Q: What is the starting design, and how does it sit?

A: It is a 69-residue, two-helix minibinder against a DUF4219 domain-containing protein from Pentapetalae, possibly just one domain of it.

Target: MSSLAKQISVLIFSGQNYDYWAIKMKTYFQSQKLWEIVEEGVTLPEDSSTSSSAEKGKLENKKAKDSEALYYIQTAVADHIFPRISVATSAKEAWSILQGI

Starting binder: MSKKKLEKLKIKLEKLQENVDFLKKKLRELKSEEPSEENEREIRRIKFYIRINEKKIAELKKEIEKASQ

Backbone model:
Amino acid sequence: MSSLAKQISVLIFSGQNYDYWAIKMKTYFQSQKLWEIVEEGVTLPEDSSTSSSAEKGKLENKKAKDSEALYYIQTAVADHIFPRISVATSAKEAWSILQGI
Amino acid sequence: MSKKKLEKLKIKLEKLQENVDFLKKKLRELKSEEPSEENEREIRRIKFYIRINEKKIAELKKEIEKASQ
């Protein structure tokens, strides 16, 4: 866990290397089965009472994976970029912010 | 409409709490490792994100309480 975080921290998005950074980050997320969460996000139901126990379990797993992916994005940015993604509450949101820089 | 808005706020609250829980877990892991400039920088960033999320959680709890009255 910490060695993977150190790997990501060596590849830092500084605002000028998005294409290279994005390829490396996407490859990492694919290897960890996290890219789907970053790309598609987590769809929350309007009413949790209509979800089965299995569906609720899958949603909780997706929310946990989203928090993990968000953390990795947060560690992979330079100090001057860091405040710009501080408003993001999901990995998809953080990724979209960086993509628009 | 009011009930649907309240449910959306509660779901957002749950997501923010999950983010904080994950960050607190990572913070504990980093504090247990050998000190380094990299670890100290990451610890400072994590503490900042925790504070931002906890502030949003407090604001959201107030909003939920108002909406439920």
């Amino acid at each position: 866990m910490s060695s993977l975080a150190k790997q990501i921290s060596v590849l830092i998005f500084s605002g000028q290397n998005y294409d290279y950074w994005a390829i490396k980050m996407k490859t990492y997320f694919q290897s960890q089965k996290l890219w789907e969460i970053v790309e598609e996000g987590v769809t929350l139901p309007e009413d949790s009472s209509t979800s089965s126990s299995a569906e609720k379990g899958k949603l909780e797993n997706k929310k946990a994976k989203d928090s993990e992916a968000l953390y990795y994005i947060q560690t992979a940015v330079a100090d001057h970029i860091f405040p710009r993604i501080s408003v993001a509450t999901s990995a998809k949101e953080a990724w979209s912010i960086l993509q628009g820089i | 409409m009011s009930k649907k808005k309240l449910e959306k706020l509660k779901i957002k609250l749950e997501k923010l709490q999950e983010n904080v829980d994950f960050l607190k877990k990572k913070l504990r892991e980093l504090k247990s490792e050998e000190p380094s400039e990299e670890n100290e920088r990451e610890i400072r960033r994590i503490k900042f994100y925790i504070r931002i999320n906890e502030k949003k959680i407090a604001e959201l709890k107030k909003e939920i309480e108002k909406a439920s009255q």

The first helix runs past target Leu44, Lys63, Ser67 and Thr89, the second covers target Gln74, Asp79 and Phe82, and both meet target Tyr71. All structures and effects here are predicted rather than measured, and real binding may differ.

Q: Each candidate mutates the best binder so far, the parent. Binder Asn19 hydrogen-bonds to target Ser67 and Thr89, while Phe48 and Tyr49 touch target Phe82. What would you expect N19H, F48N and Y49F to do to binding?

A: Probably weaken it. His19 trades those bonds for one to target Gln74, Asn48 loses contact, and the binder shifts. No single mutation can be blamed.

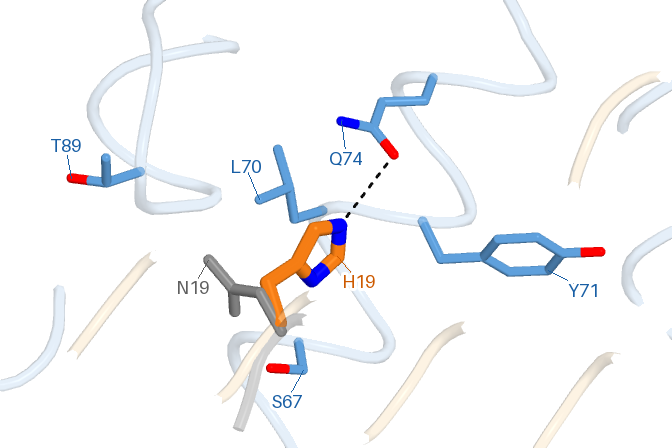
N19H near target Ser67, Gln74 and Thr89, with the old side chain gray, the new orange and target residues blue. Each close-up shows one of several predicted models, with close polar atoms joined by dashes; the text goes by what most predictions agree on, which may be fewer bonds.

Q: Binder Lys26 rests against target Tyr71; Arg45 bonds to target Asp79 and nearby backbone. Do K26V and R45E favour or disfavour binding?

A: They are predicted to disfavour it strongly, leaving no reliable placement, so the cause is unclear.

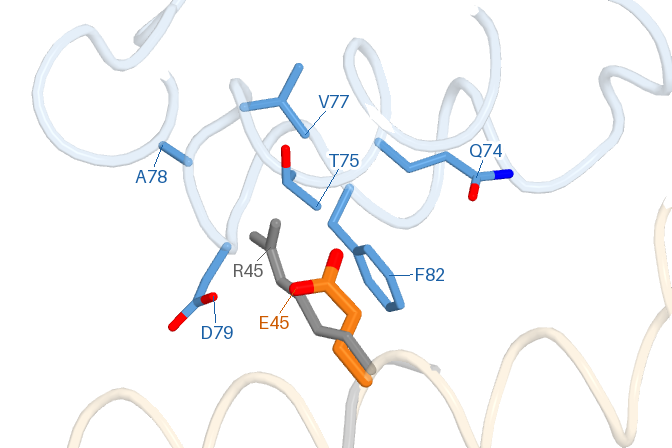
R45E, overlaid on the parent's pose, near target Gln74, Asp79 and Phe82.

Q: Binder Lys15 forms a salt bridge with target Asp66, and Leu30 grazes target Tyr71. Do K15H and L30I improve or worsen binding?

A: Neither; the prediction looks neutral. His15 hydrogen-bonds to Asp66, perhaps replacing the bridge, and Ile30 stays peripheral.

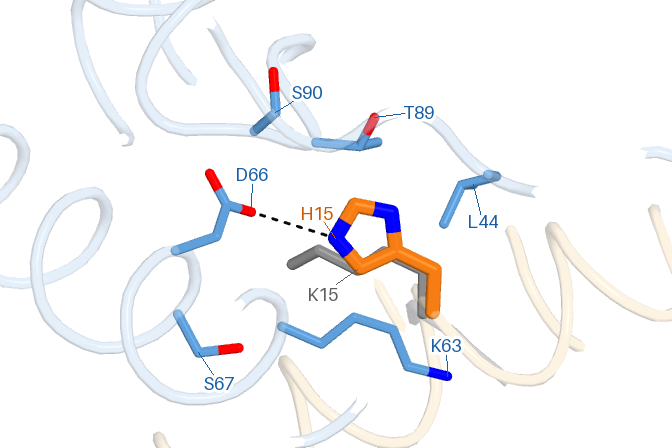
K15H near target Lys63 and Asp66.

Q: Binder Glu14 sits between target Lys63 and Glu60; Phe22 lies against target Ser67, Glu68 and Tyr71. Would E14K and F22M compromise the hold?

A: Yes, likely severely, and the modelled placement becomes uncertain. Losing a salt bridge, an aromatic ring or both could be responsible.

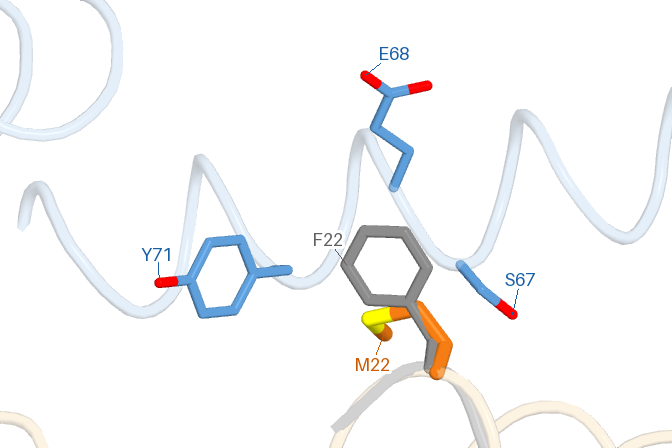
F22M, overlaid on the parent's pose, near target Ser67, Glu68 and Tyr71.

Q: Binder Lys26 meets target Tyr71, and Tyr49 meets target Gln74, Phe82 and Ser86. What would you expect from K26W with Y49R?

A: Probably much weaker binding, with no dependable arrangement. Arginine may suit the Phe82 patch poorly, though tryptophan could also contribute.

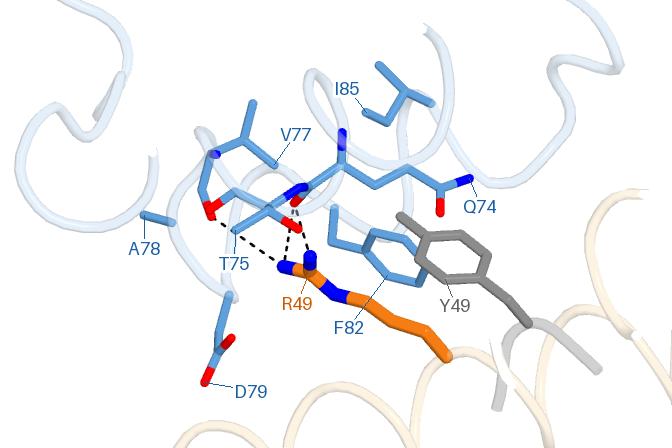
Y49R near target Gln74 and Phe82.

Q: Binder Glu38 hydrogen-bonds to target Ser9, while Lys26 and Arg45 contact target Tyr71 and Asp79, respectively. Do K26P, E38I and R45V favour binding?

A: They are expected to disfavour it heavily, and the docking is unresolved. Proline could disrupt the first helix, but polar bonding groups also disappear.

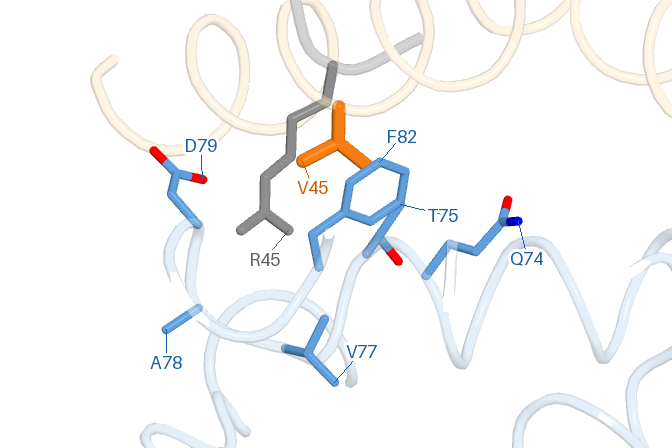
R45V near target Val77, Asp79 and Phe82.

Q: Binder Lys26 and Glu42 both contact target Tyr71, and Arg41 pairs with target Asp79. Do K26Y, R41G and E42H improve or worsen binding?

A: They worsen predicted binding greatly, leaving no trustworthy complex. Glycine removes the pairing and may loosen the helix, although the effects cannot be separated.

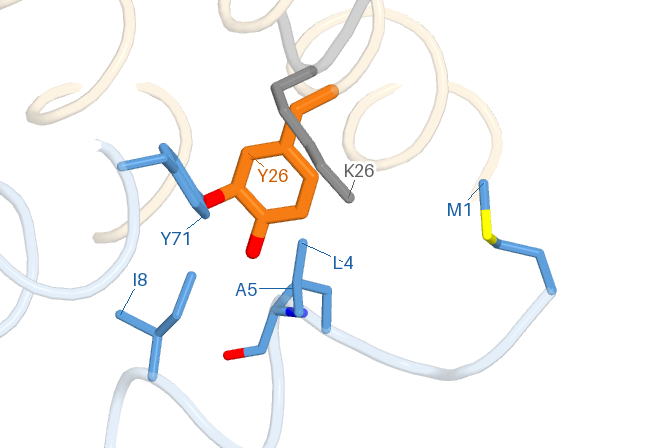
K26Y near target Met1 and Tyr71.

Q: Binder Leu9 has no lasting contact, unlike Lys26 at target Tyr71. Would L9K and K26R compromise the hold?

A: Unlikely; it probably stays the same. Arg26 hydrogen-bonds to Tyr71 and reaches target Met1, while Lys9 stays uninvolved. Extra contacts need not bring a gain.

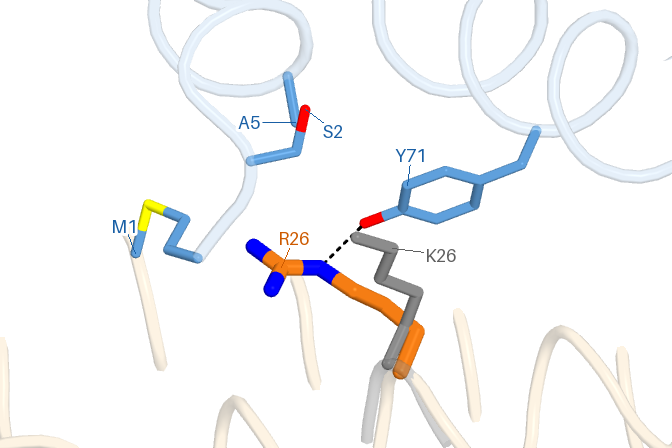
K26R near target Met1 and Tyr71.

Q: Binder Leu16 and Asn19 contact target Thr89, and Phe48 touches target Phe82. What would you expect of L16K, N19H and F48Y?

A: Probably weaker binding. Lys16 bonds to target backbone and Tyr48 keeps Phe82, but His19 again bonds to target Gln74, and binder Lys15 loses target Asp66. Both candidates containing N19H decline, suggesting without proof that asparagine fits better.

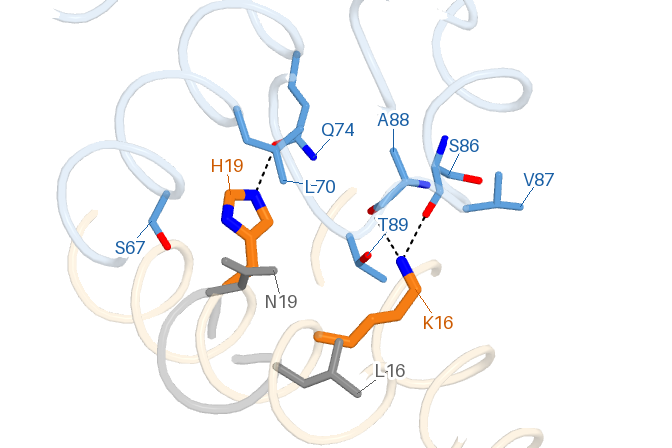
N19H and L16K near target Ser67, Gln74, Ser86 and Thr89.

Q: Binder Arg45 engages target Gln74, Val77, Asp79 and Phe82. Does R45D favour or disfavour binding?

A: Neither, by prediction. Asp45 makes no lasting contact, but the binder shifts. Its Glu18 gains a salt bridge to target Lys63 and its Tyr49 reaches target Tyr71, perhaps compensating.

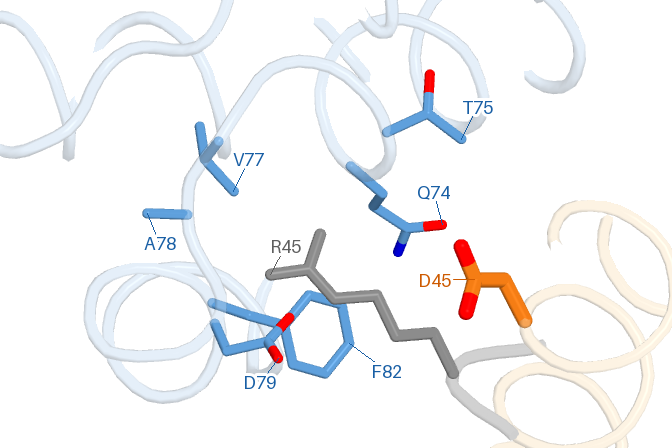
R45D near target Gln74, Asp79 and Phe82.

Q: Binder Lys15 contacts target Asp66, Ser67 and Thr89. Does K15E improve or worsen binding?

A: It worsens predicted binding. Glu15 retains only a hydrogen bond to Thr89. Acidic Asp66 plausibly tolerates lysine or histidine but repels another acid.

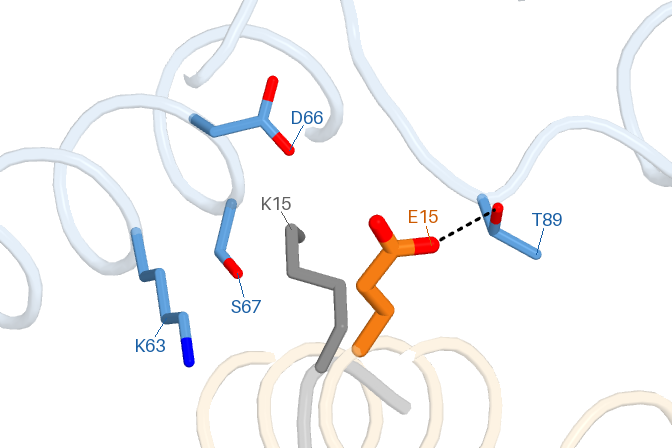
K15E near target Asp66, Ser67 and Thr89.

Q: Binder Glu38 bonds to target Ser9, Arg41 pairs with target Asp79, and Ile52 brushes target Ser86. Would E38L, R41Y and I52T compromise the hold?

A: Yes, that is expected. Leu38 loses contact and Thr52 stays marginal. Tyr41 hydrogen-bonds to Asp79, but the salt bridges from binder positions 41 and 45 both vanish, which may contribute.

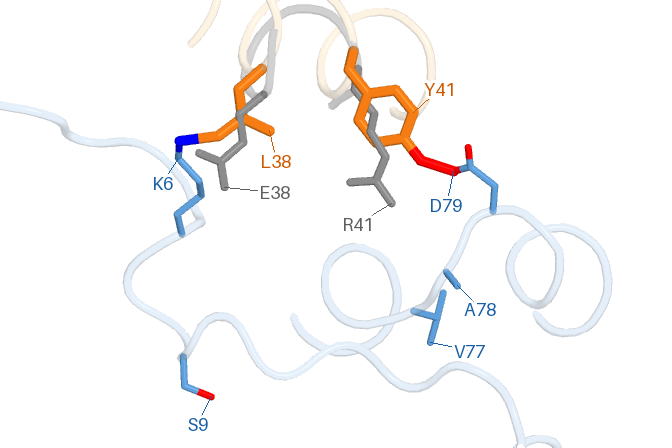
R41Y and E38L near target Ser9 and Asp79.

Q: Binder Glu33, in the loop, skims target Ser2. What would you expect E33N to do?

A: Probably nothing. Asn33 has no persistent contact, and there was apparently little to lose.

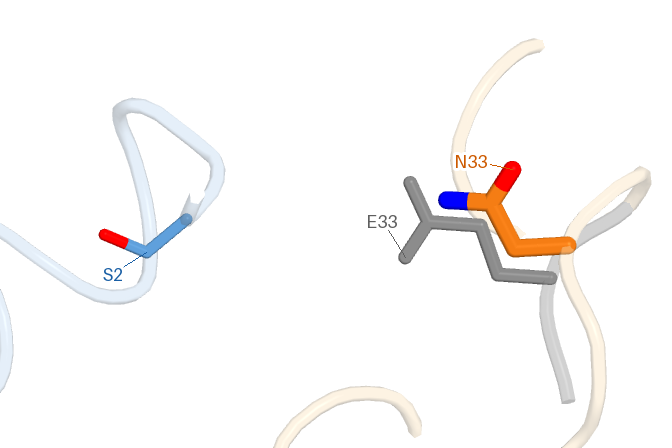
E33N near target Ser2.

Q: Binder Arg45 bonds to target Asp79 and the backbone of Gln74 and Val77. Does R45E alone favour or disfavour binding?

A: It strongly disfavours predicted binding, with no credible placement, so it could account for the earlier decline alongside K26V. Charge reversal is an incomplete explanation, since aspartate is tolerated. The longer glutamate might bring its charge nearer Asp79.

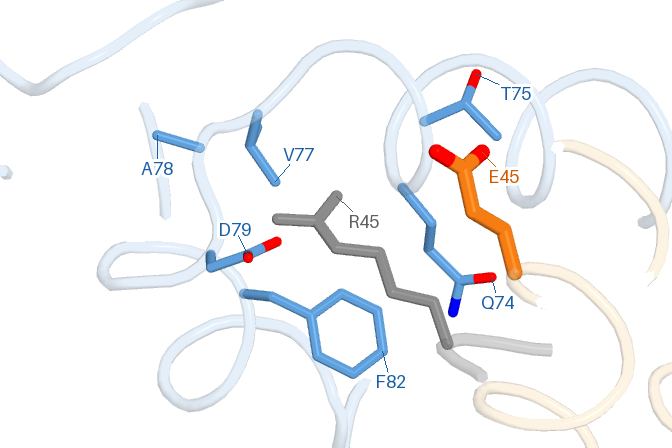
R45E near target Gln74, Val77 and Asp79.

Q: Binder Lys26 lies against target Tyr71. Does K26L improve or worsen binding?

A: It improves predicted binding greatly, and this candidate becomes the parent. Leu26 keeps the Tyr71 contact and plausibly covers the ring without the cost of burying a charge, as lysine or arginine might. The binder also shifts, its Glu18 and Glu38 gaining salt bridges to target Lys63 and Lys6. The earlier uncharged replacements here all came with other mutations, so their own effects remain unknown.

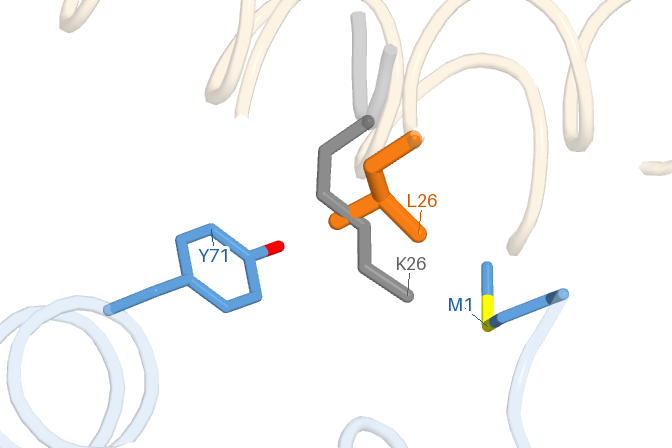
K26L near target Met1 and Tyr71.

Q: Binder Ile52 now touches target Phe82, while Glu7 and Asn53 lack stable contacts. Would E7R, I52M and N53Y compromise the hold?

A: Unlikely; it probably tightens, and all three are carried forward. Met52 keeps Phe82, Tyr53 hydrogen-bonds to target Gln74, and Arg7 makes no firm contact. Tyrosine's longer reach may help, though it is not tested alone.

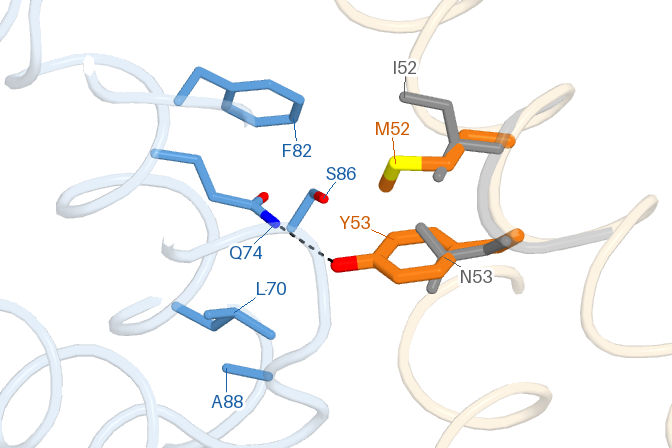
I52M and N53Y near target Gln74 and Phe82.

Q: Binder Glu18 pairs with target Lys63, and Glu29 has no regular partner. What would you expect from E18S and E29K?

A: Probably stronger binding, giving a new parent. Ser18 hydrogen-bonds to target Ser67 and the Lys63 backbone, while Lys29 remains unengaged. The smaller residue may let the helix settle closer, as binder Glu14 now rests against target Leu44 and Lys63.

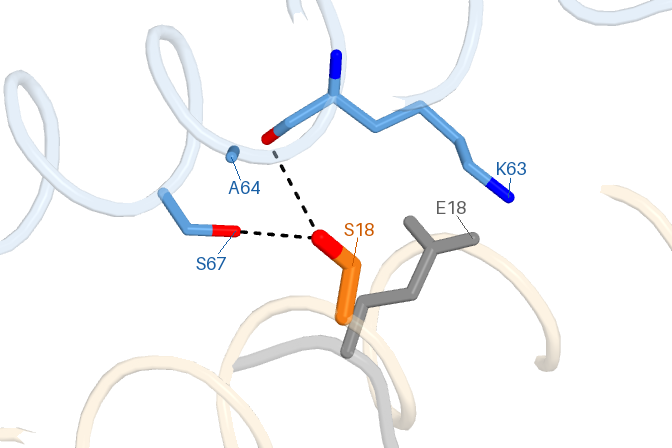
E18S near target Lys63, Ala64 and Ser67.

Q: Binder Lys15 now lies against target Leu44 and Thr89, and Lys56 grazes target Ser86 and Val87. Do K15R and K56M favour or disfavour binding?

A: They favour predicted binding, and both are kept. Arg15 retains those contacts, forms a salt bridge with target Asp66 and bonds to the target's Val42 backbone. Met56 settles against Val87. Either the broader polar head or the nonpolar contact could explain the gain.

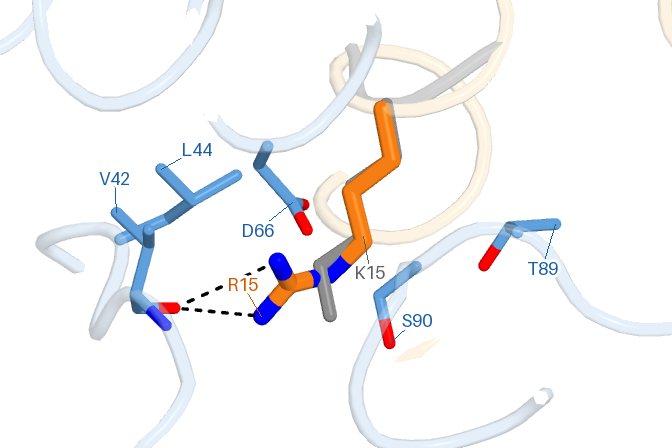
K15R near target Val42, Leu44, Asp66 and Thr89.

Q: Binder Glu38 pairs with target Lys6. Does E38L improve or worsen binding?

A: Neither; it looks neutral in the prediction, so the parent stands. Leu38 touches target Met1 instead, perhaps an even exchange.

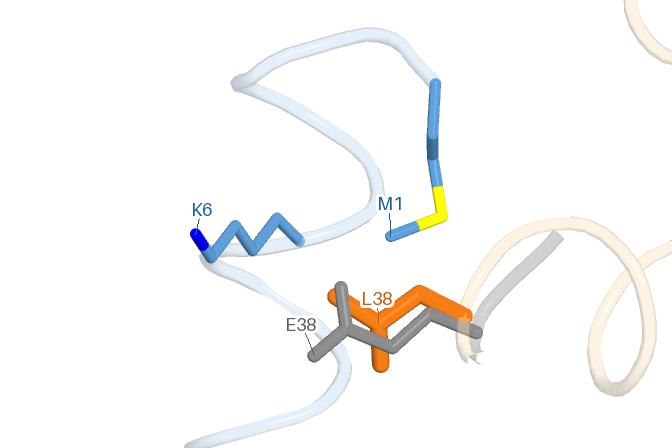
E38L near target Met1 and Lys6.

Q: Which design is best overall?

A: The one carrying E7R, K15R, E18S, K26L, E29K, I52M, N53Y and K56M. It is predicted to bind far better than the start, with a confidently modelled interface.

Final binder: MSKKKLRKLKIKLERLQSNVDFLKKLLRKLKSEEPSEENEREIRRIKFYIRMYEKMIAELKKEIEKASQ

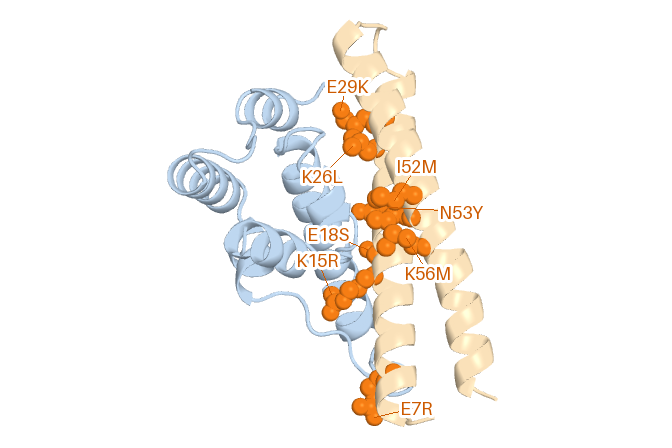
The final complex, with the target pale blue, the binder pale orange and mutated side chains as orange spheres.

Q: What does this target want from a binder?

A: The predictions favour nonpolar cover around target Tyr71, from binder Phe22, Leu23, Ile46 and especially Leu26, the one gain traced to a single mutation. Target Phe82 and Val87 take aromatic or nonpolar partners, supplied by binder Phe48, Tyr49, Met52 and Met56.

They also favour well-placed polar groups: binder Arg15 at target Asp66, Glu14 at target Lys63, the small Ser18 and Asn19 at target Ser67, and Tyr53 at target Gln74. Several of these are supported only in combination. Binder positions 33 and 38 look tolerant.

They argue against glutamate at binder position 15 or 45 and, less certainly, against histidine at 19 or stripping aromatic rings from 22 and 49.